The target is the periplasmic adaptor subunit of an RND efflux transporter from an unclassified Raoultella. The site lies on its helices, and the binder is an antibody Fv.

Target sequence: MSDSIVLTGQIHARREVNLAFQLAGKIVAGPAEVGDEIKVGQIVARLENTTELNTCDAAQADLAAARAVLTQAQTNERRLAVLAKERAVSYMDYEDVERQMKTAREQVRAAGVPLGSAEAQLGYTVLRATADSVVVAKHAEVGEVVATGSQVITLAQHGGLDAYFDAPARLP

Starting Fv: VH: QVQLVQSGAEVKKPGSSVKVSCKASGYTFTDLNINWVRQAPGQGLEWMGEIDPEDGKTYYNEKFKAKATITADKSTSTAYMELSSLRSEDTAVYYCARPQDTSLYILEYWGQGTTVTVSS VL: DIQMTQSPSSLSASVGDRVTITCRASQDIEDELNWYQQKPGKAPKLLIYYTDRLQSGVPSRFSGSGSGTDFTFTISSLQPEDIATYFCQQDDRFPYTFGGGTKVEIK

This is the structural model for those sequences.
């Protein structure tokens, strides 16, 4: 005959994390449903991102245009450097092409900054889990316009679950 | 993940020629020039020249203009460098390299190098 | 062609030491100076471009400074994995040219 002891206990998640967007906007996907298991890096909600995508596309086009100018200017500088060394063009002609190349280099350097900013803004339109988690609460729905910092979803991160048991007054 | 993979080591006799290949992957081959750099044993690096794979135009360091012929094949995303009339001083490691996307001229990605040994 | 004179040609230092390598251009190259690391049997690796900008993934103990004709490369605290030859390179104008290299060893 085996005796068993029934212990009552509660399981507590070690951490709950409230996720919110860094941008205001309309939710177009998610949030994930309560009880869903979420893996690290998984997207749990998205904002409408048409403006952010268009800004990225514009910045990328500007960078590409600057690169095309630089490609042509570098080709010209290389060609005239060879010709100037062979004394087939004047030093003044070479200097003009070198100056054009340097200007184009600076324009490429400058065009990279807006692209980086646009990519960051686009990244803010998605919420990602930072650890394996379970969804414990939703605070927003698809179609809802949320403000910057408004809670969208609460996740319980898998860092271990604490079990706490009440011991019986006496044991057999 | 940009990658440049070069052909294997070569041992050649004086007076012969060698063609080194550099296969590019992970980007649009025609967007960026392929550069060639040599390193003689125990010595530093020397920039040899470059090719624009879009139109095949080449630009050489004058020191190597009569020695090296750089070509590219768009259909296989492969650049080549042929060294002619090999002499013992052509013994070196030869690298291909590609610039950063952002600068278009600062060499970020390098092949593993191809050792060419010229001995009689 | 722009000549790049690098010094010293070799040096030996202890782990934790500050290491300084200099590079001098034969004419003004503004900030168009790059630094490469080459470990034995490996291809060069870009560490620094535009004189002082670290390439992605390069540890912050590496730094560069200078302008015009005089440039400096510094390892703030030498680590065992920093044993390599270091090269400067100008890309201000065609043809691009490298310094002669500095071999860094651990005592």
């Amino acid at each position: 005959m085996s005796d068993s002891i029934v212990l009552t206990g509660q399981i507590h998640a070690r951490r709950e994390v409230n996720l919110a967007f860094q941008l205001a906007g309309k939710i177009v996907a998610g949030p994930a449903e309560v009880g869903d298991e979420i893996k690290v890096g998984q997207i749990v909600a998205r904002l409408e991102n048409t403006t952010e995508l268009n800004t990225c596309d514009a910045a990328q086009a500007d960078l590409a245009a600057a690169r095309a100018v630089l490609t042509q200017a570098q080709t010209n500088e290389r060609r005239l450097a060879v010709l100037a060394k062979e004394r087939a063009v004047s030093y003044m002609d070479y200097e003009d092409v070198e100056r054009q190349m340097k200007t184009a280099r600076e324009q490429v350097r400058a065009a990279g900054v807006p692209l980086g900013s646009a990519e960051a803004q686009l990244g803010y339109t998605v919420l990602r889990a930072t650890a394996d988690s379970v969804v414990v609460a939703k605070h927003a729905e698809v179609g809802e316009v949320v403000a910057t910092g408004s809670q969208v979803i609460t996740l319980a991160q898998h860092g271990g679950l604490d079990a706490y048991f009440d011991a019986p007054a006496r044991l057999p | 993940q940009v990658q440049l993979v070069q052909s294997g080591a070569e041992v050649k006799k004086p007076g012969s020629s060698v063609k080194v290949s550099c296969k590019a992957s992970g980007y649009t081959f025609t967007d960026l020039n392929i550069n060639w750099v040599r390193q003689a044993p125990g010595q530093g690096l020397e920039w040899m020249g470059e090719i624009d794979p879009e139109d095949g135009k080449t630009y050489y360091n004058e020191k190597f203009k009569a020695k090296a012929t750089i070509t590219a094949d768009k259909s296989t995303s492969t650049a080549y460098m042929e060294l002619s009339s090999l002499r013992s001083e052509d013994t070196a490691v030869y690298y291909c390299a590609r610039p950063q996307d952002t600068s278009l001229y600062i060499l970020e990605y390098w092949g593993q190098g191809t050792t060419v040994t010229v001995s009689s | 062609d722009i000549q790049m004179t690098q010094s010293p040609s070799s040096l030996s230092a202890s782990v934790g030491d500050r290491v300084t390598i200099t590079c001098r251009a034969s004419q003004d190259i503004e900030d168009e100076l790059n630094w490469y690391q080459q470990k034995p049997g490996k291809a060069p690796k870009l560490l620094i471009y535009y004189t002082d900008r670290l390439q992605s993934g390069v540890p912050s103990r590496f730094s560069g400074s200078g302008s015009g004709t005089d440039f400096t490369f510094t390892i703030s605290s030498l680590q065992p994995e920093d044993i390599a030859t270091y090269f400067c390179q100008q890309d201000d104008r065609f043809p691009y040219t490298f310094g002669g290299g500095t071999k860094v060893e651990i005592k």

The site comprises Q60, L63, R67, L70, T71, Q74, T75, R78, E98, K102, R105, E106, V108, R109 and G112. Binder residues are marked VH or VL and numbered sequentially along each chain; unmarked residues belong to the target. All structures are predicted, and every outcome comes from comparing computed interfaces, not from measurement. Each design is built on the best so far, called the reference, which is initially the starting Fv.

Problem: What do VH S103D/Y105F and VL D31L do to the starting Fv?

Solution: The design is predicted to bind better and becomes the reference. VH S103 only grazes L70 and Q74, whereas the aspartate forms salt bridges with R105 and R109. VH F105 keeps the tyrosine's packing and adds M101, while VL L31 gives up a bridge to R109. The pose shifts, bringing new bridges from VH D31 to R67 and VL D91 to R105. Better pairing with arginines plausibly helps, though no mutation is isolated.

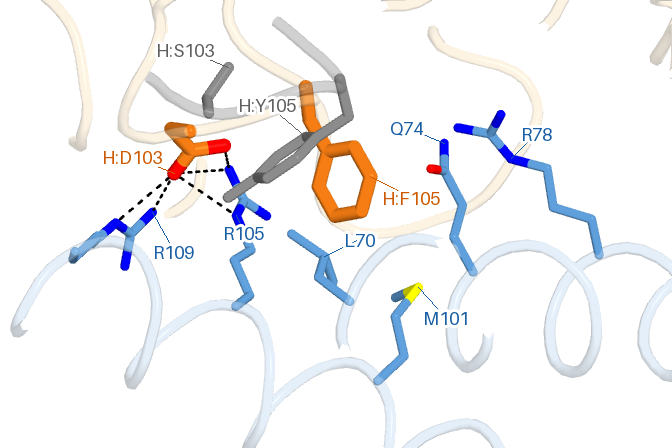
VH Y105F/S103D near target Q74, M101, R105 and R109, with old side chains gray, new ones orange and target residues blue. These views use one predicted model apiece and draw its polar contacts as dashes; a bond that most other predictions lack is treated as absent in the text.

Problem: How does VH D31N/N33T with VL Y50F compare?

Solution: The modelled interaction gets weaker, so the reference stays. Neutral VH N31 loses the salt bridge to R67, the likeliest cost. VH T33 drops only a marginal contact with Q74, and VL F50 still lies against R109.

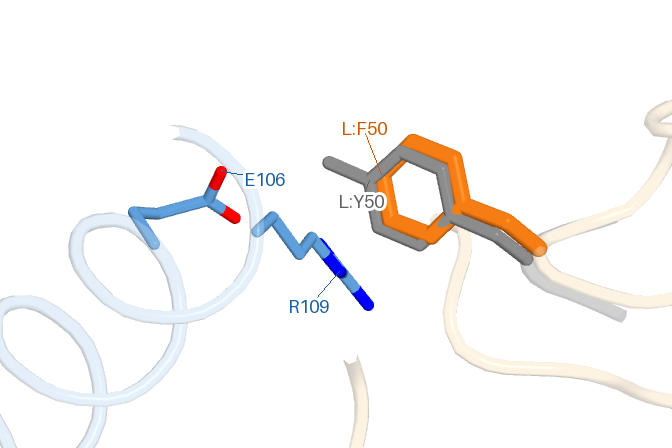
VL Y50F beside target E106 and R109.

Problem: What follows from VH T102L with VL D91E?

Solution: This design is predicted to bind far worse and is dropped. In the reference, VH T102 skims L63, V108, R109 and G112, while VL D91 holds R105 by a salt bridge and a backbone hydrogen bond. Larger side chains may not fit, but the design has no reliable pose to show why.

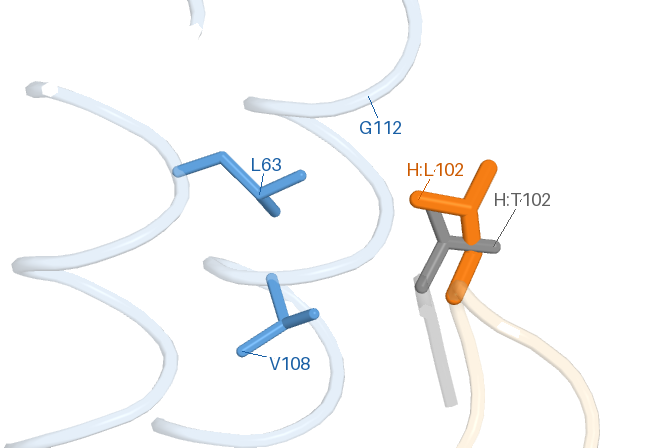
VH T102L with target L63, V108 and G112.

Problem: What is the effect of VL D91W/R93K?

Solution: The modelled interaction gets much weaker, and neither mutation is kept. The old residues form salt bridges with R105 and E98, respectively. Replacing the acid with bulky tryptophan is the probable cause, although the new pose is too uncertain to interpret.

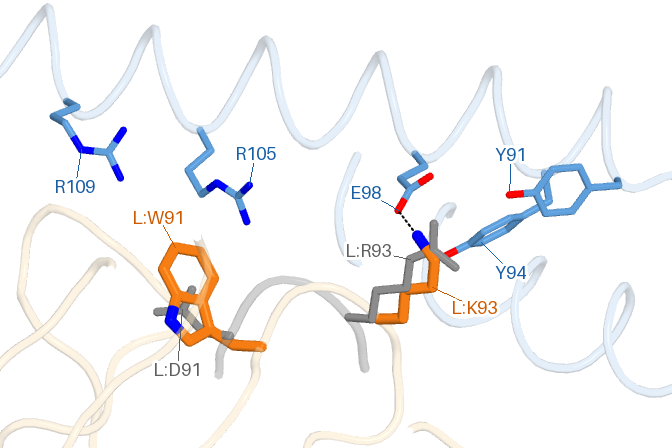
VL D91W/R93K near target E98, R105 and R109.

Problem: How does VH D52N/D101E fare?

Solution: It is predicted to bind better, and both mutations join the reference. VH N52 brushes T71 as before, and VH E101 retains both the salt bridge and the backbone hydrogen bond to R67. The unchanged contacts do not explain the gain.

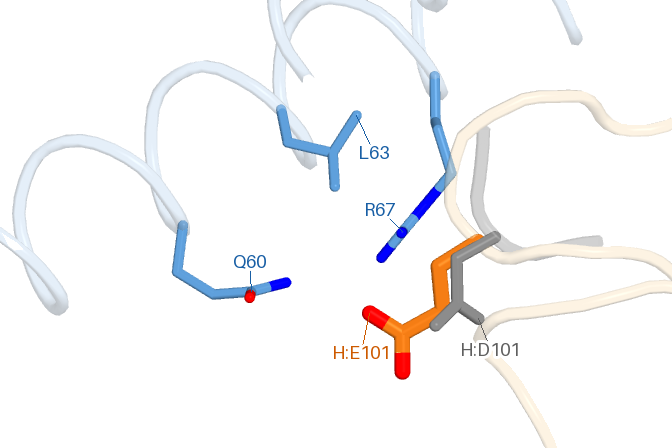
VH D101E beside target Q60, L63 and R67.

Problem: What happens with VH D103R and VL R93W?

Solution: The Fv is predicted to bind far worse, so the reference stands. VH D103 bridges R105 and R109, which would presumably repel an arginine, whereas VL R93 hardly reaches E98 in the reference. No dependable pose is available to check this reading.

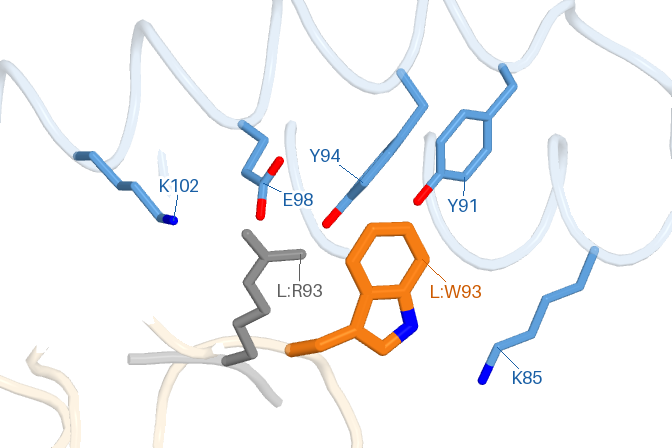
VL R93W near target Y94, E98 and K102.

Problem: Where does VH Y59L with VL D92K lead?

Solution: The modelled interaction becomes much weaker, and the pair is discarded. VH L59 still rests on R78 but cannot make the tyrosine's hydrogen bond to T75. VL K92 replaces a salt bridge to K102 with two neighbouring positive charges. Either change could contribute.

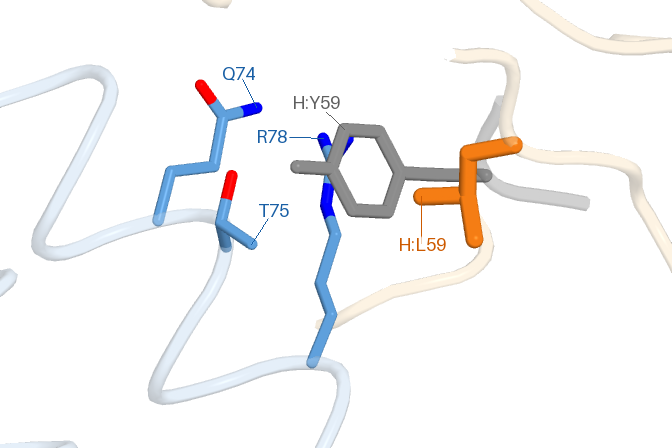
VH Y59L with target Q74, T75 and R78.

Problem: What results from VH D103W with VL E32Y?

Solution: The design is predicted to bind much worse and is set aside. Both original acids bridge R105 and R109. VH W103 instead lies against R109, while VL Y32 contacts K102 and R105 and hydrogen-bonds to E106. Aromatic packing apparently cannot replace charge pairing here. The bridge from VH D31 to R67 also disappears.

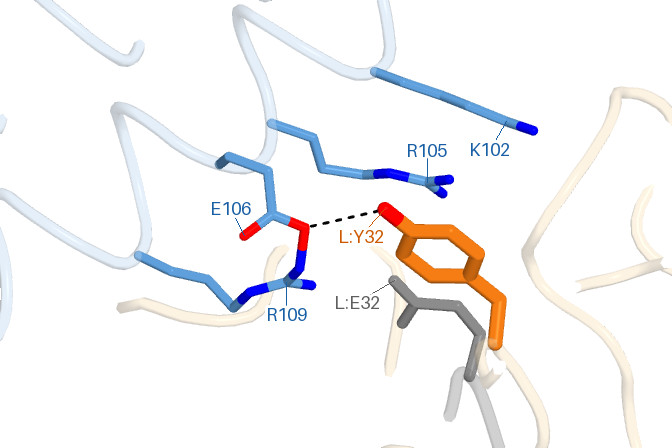
VL E32Y among target K102, R105, E106 and R109.

Problem: How does VH I106V with VL F94M compare?

Solution: The modelled interaction gets stronger, making this the reference. Locally little changes: VH V106 still grazes R105, and flexible VL M94 packs against R78 as the phenylalanine does. Elsewhere, VH F105 gains L70, VL E30 bridges K102 and VL Y50 hydrogen-bonds to E106, while VH E50 loses its hydrogen bond to Q74. The benefit may be indirect and cannot be assigned to either mutation.

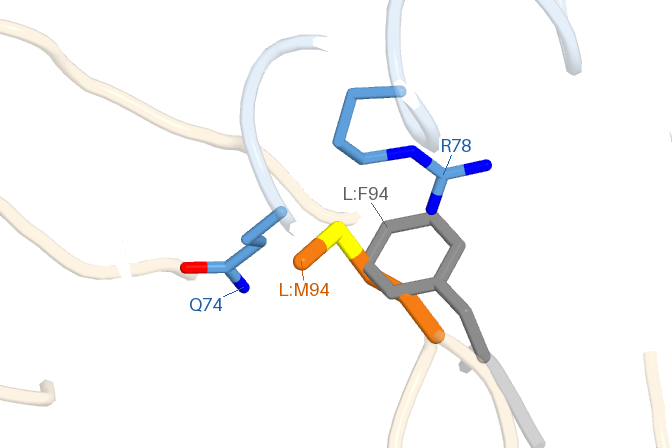
VL F94M beside target Q74 and R78.

Problem: What do VH T102M and VL R93K do?

Solution: The design is predicted to bind worse and is not kept. VH M102 only skims L63, where threonine packs. VL K93 preserves the bridge to E98 and no longer sits close to positive K102, but VL Y50 loses its hydrogen bond to E106. These small changes leave the cause unclear.

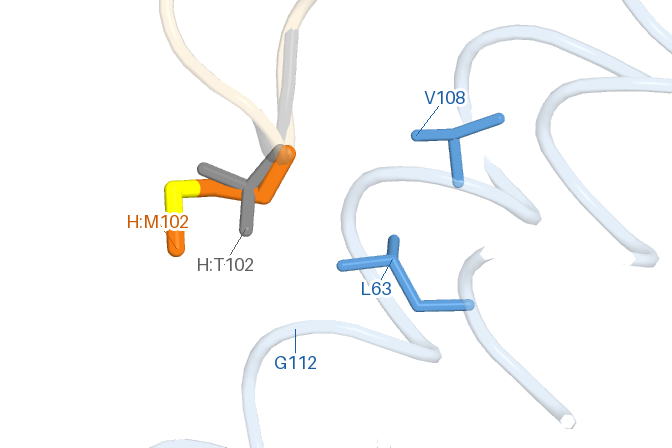
VH T102M near target L63, V108 and G112.

Problem: What is the outcome of VH E101L/F105R?

Solution: The modelled interaction weakens, leaving the reference in place. VH L101 keeps the backbone hydrogen bond to R67 but has no charge for the salt bridge. VH R105 hydrogen-bonds to Q74, yet leaves L70 and brings positive charge near target R78 and R105. Both mutations probably worsen the charge match.

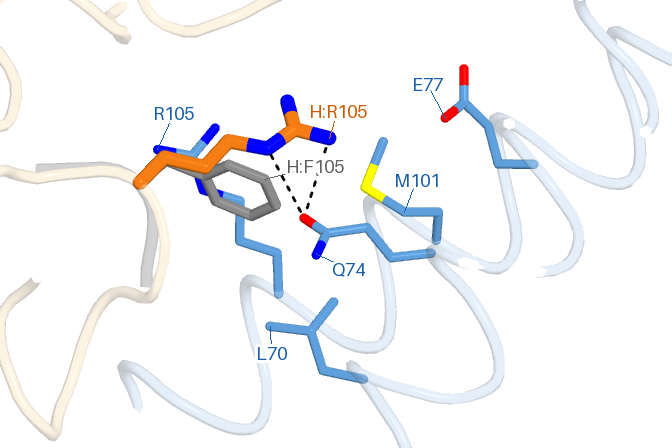
VH F105R among target L70, Q74, M101 and R105.

Problem: How does VH L32D/L104I/F105Y fare?

Solution: It is predicted to bind worse and is dropped. VH D32 trades packing on R67 for a salt bridge, while VH D31 and VH E101 lose their own bridges to it. VH I104 keeps L70 but leaves R67, and VH Y105 exchanges L70 for a hydrogen bond to Q74. The added acid seems to displace existing partners of R67 at the expense of nonpolar contact.

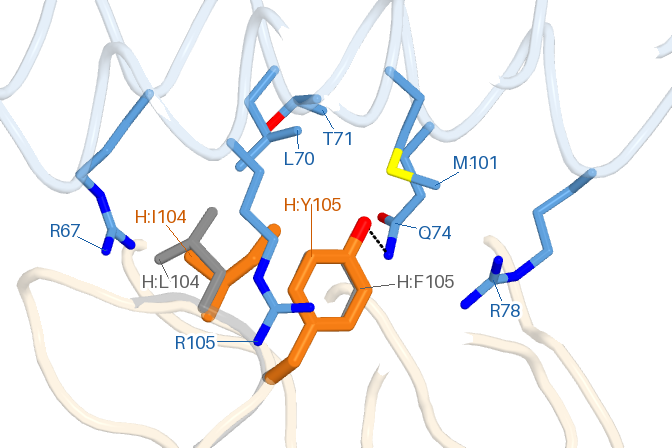
VH L104I/F105Y near target R67, L70, Q74 and R105.

Problem: What happens with VH T102A and VL R93K?

Solution: The design is predicted to bind about as well, and the reference is retained. VH A102 only brushes L63, and VL K93 still bridges E98. The VH E101 bridge to R67 and the VL Y50 bond to E106 vanish without evident net cost. Because the VH T102M design also carries VL R93K, the comparison favors alanine over methionine, perhaps because space is limited.

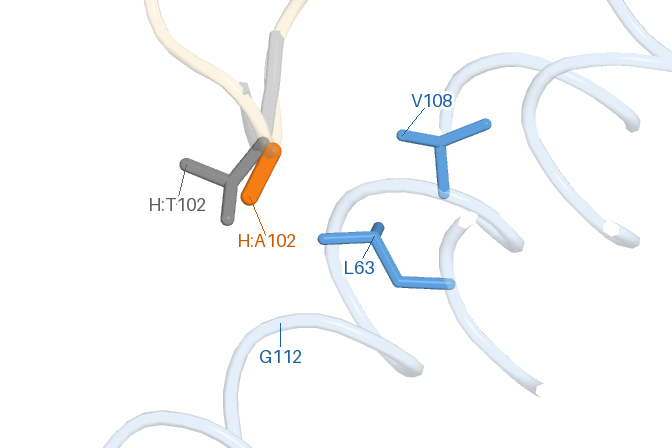
VH T102A with target L63, V108 and G112.

Problem: What does VH L104D/F105L do?

Solution: The modelled interaction gets weaker, so neither mutation carries forward. VH D104 touches L70 and hydrogen-bonds to Q74 but no longer packs against R67. VH L105 retains only target R105, losing L70 and Q74. Reduced packing is a plausible cause, along with lost bridges from VH E101 to R67 and VL E30 to K102.

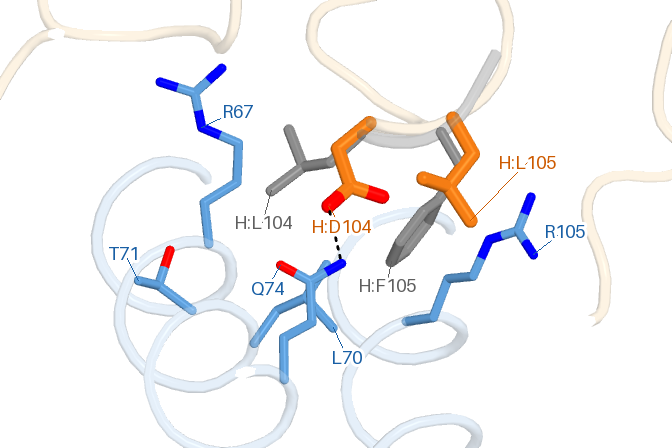
VH L104D/F105L beside target R67, L70, Q74 and R105.

Problem: How does VH E101D/D103G compare?

Solution: It is predicted to bind far worse and is discarded. VH G103 has no side chain to bridge R105 and R109, and VH D101 now merely grazes L63 and R67. Since VH D101 engages R67 in earlier references, the glycine is the likelier cause.

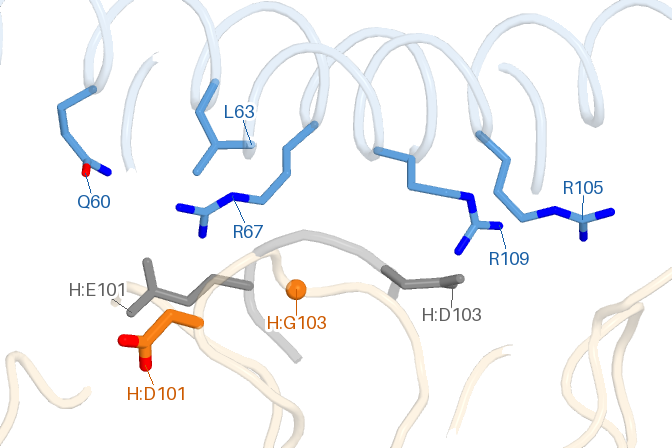
VH E101D/D103G with target L63, R67, R105 and R109.

Problem: What follows from VH Y59N/E101T?

Solution: The modelled interaction gets much weaker, and the reference stays. Small VH N59 loses the tyrosine's packing against Q74 and R78 and its hydrogen bond to T75. VH T101 leaves R67 and lies loosely near G112, G116 and E119. Releasing both attachments probably lets the binder slip.

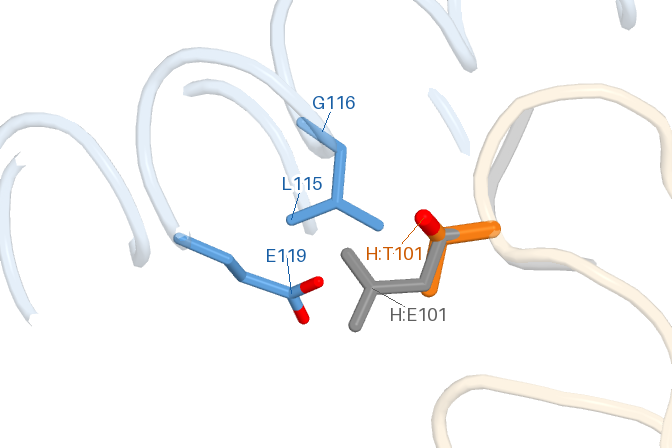
VH E101T near target L115, G116 and E119, with the old binder laid onto the new pose.

Problem: What is the effect of VL E32R/R93S?

Solution: The design is predicted to bind far worse and is not adopted. VL R32 gains a salt bridge to E106 but faces R105 and R109 with like charge, where glutamate bridges both. VL S93 gives up the bridge to E98. Repulsion and lost pairings appear to outweigh the gain.

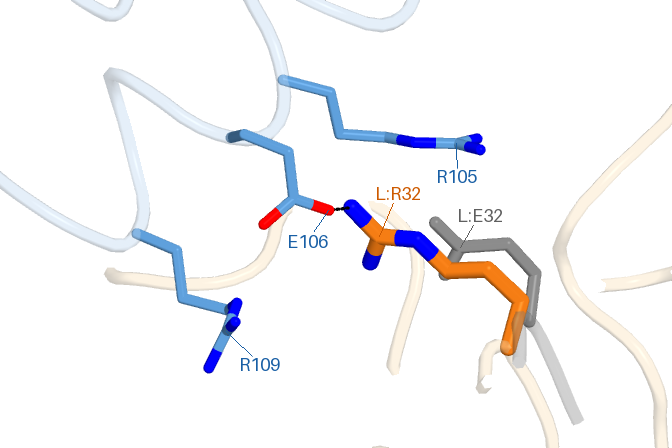
VL E32R beside target R105, E106 and R109.

The best design overall carries VH D52N/D101E/S103D/Y105F/I106V and VL D31L/F94M. It is predicted to bind far better than the starting Fv, and its interface is modelled with confidence.

Final Fv: VH: QVQLVQSGAEVKKPGSSVKVSCKASGYTFTDLNINWVRQAPGQGLEWMGEINPEDGKTYYNEKFKAKATITADKSTSTAYMELSSLRSEDTAVYYCARPQETDLFVLEYWGQGTTVTVSS VL: DIQMTQSPSSLSASVGDRVTITCRASQDIELELNWYQQKPGKAPKLLIYYTDRLQSGVPSRFSGSGSGTDFTFTISSLQPEDIATYFCQQDDRMPYTFGGGTKVEIK

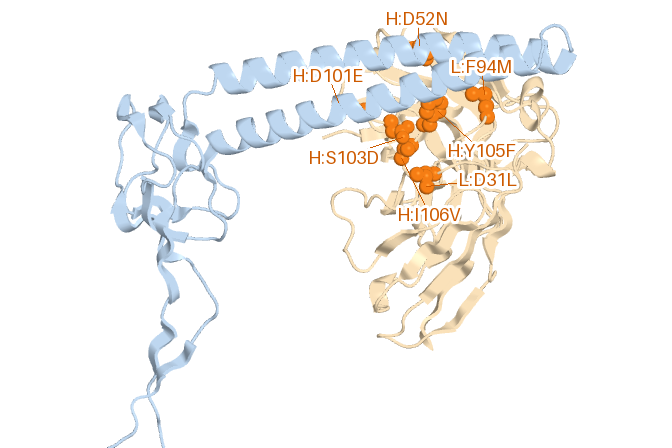
The whole final complex, with the target pale blue, the binder pale orange and side chains that differ from the start as orange spheres.

The predictions favor acids facing this target's basic residues: VH D103 and VL E32 at R105 and R109, VL D91 at R105, VH D31 and VH E101 at R67, and VL E30 and VL D92 at K102. At VL 93, arginine or lysine can pair with E98.

They also favor nonpolar packing among these charges. VH L32, VH L104 and VH F105 together cover R67, L70, Q74 and R105, while VL M94 and VH Y59 lie against R78, the tyrosine also hydrogen-bonding to T75. VH 102 suits a small residue such as threonine or alanine.

Since mutations come in groups, individual preferences remain inferences. With that caution, the predictions argue against positive charge facing K102, R105 or R109, against replacing their acidic partners with aromatics or glycine, and against trading the packing around R67 and L70 for extra polar groups.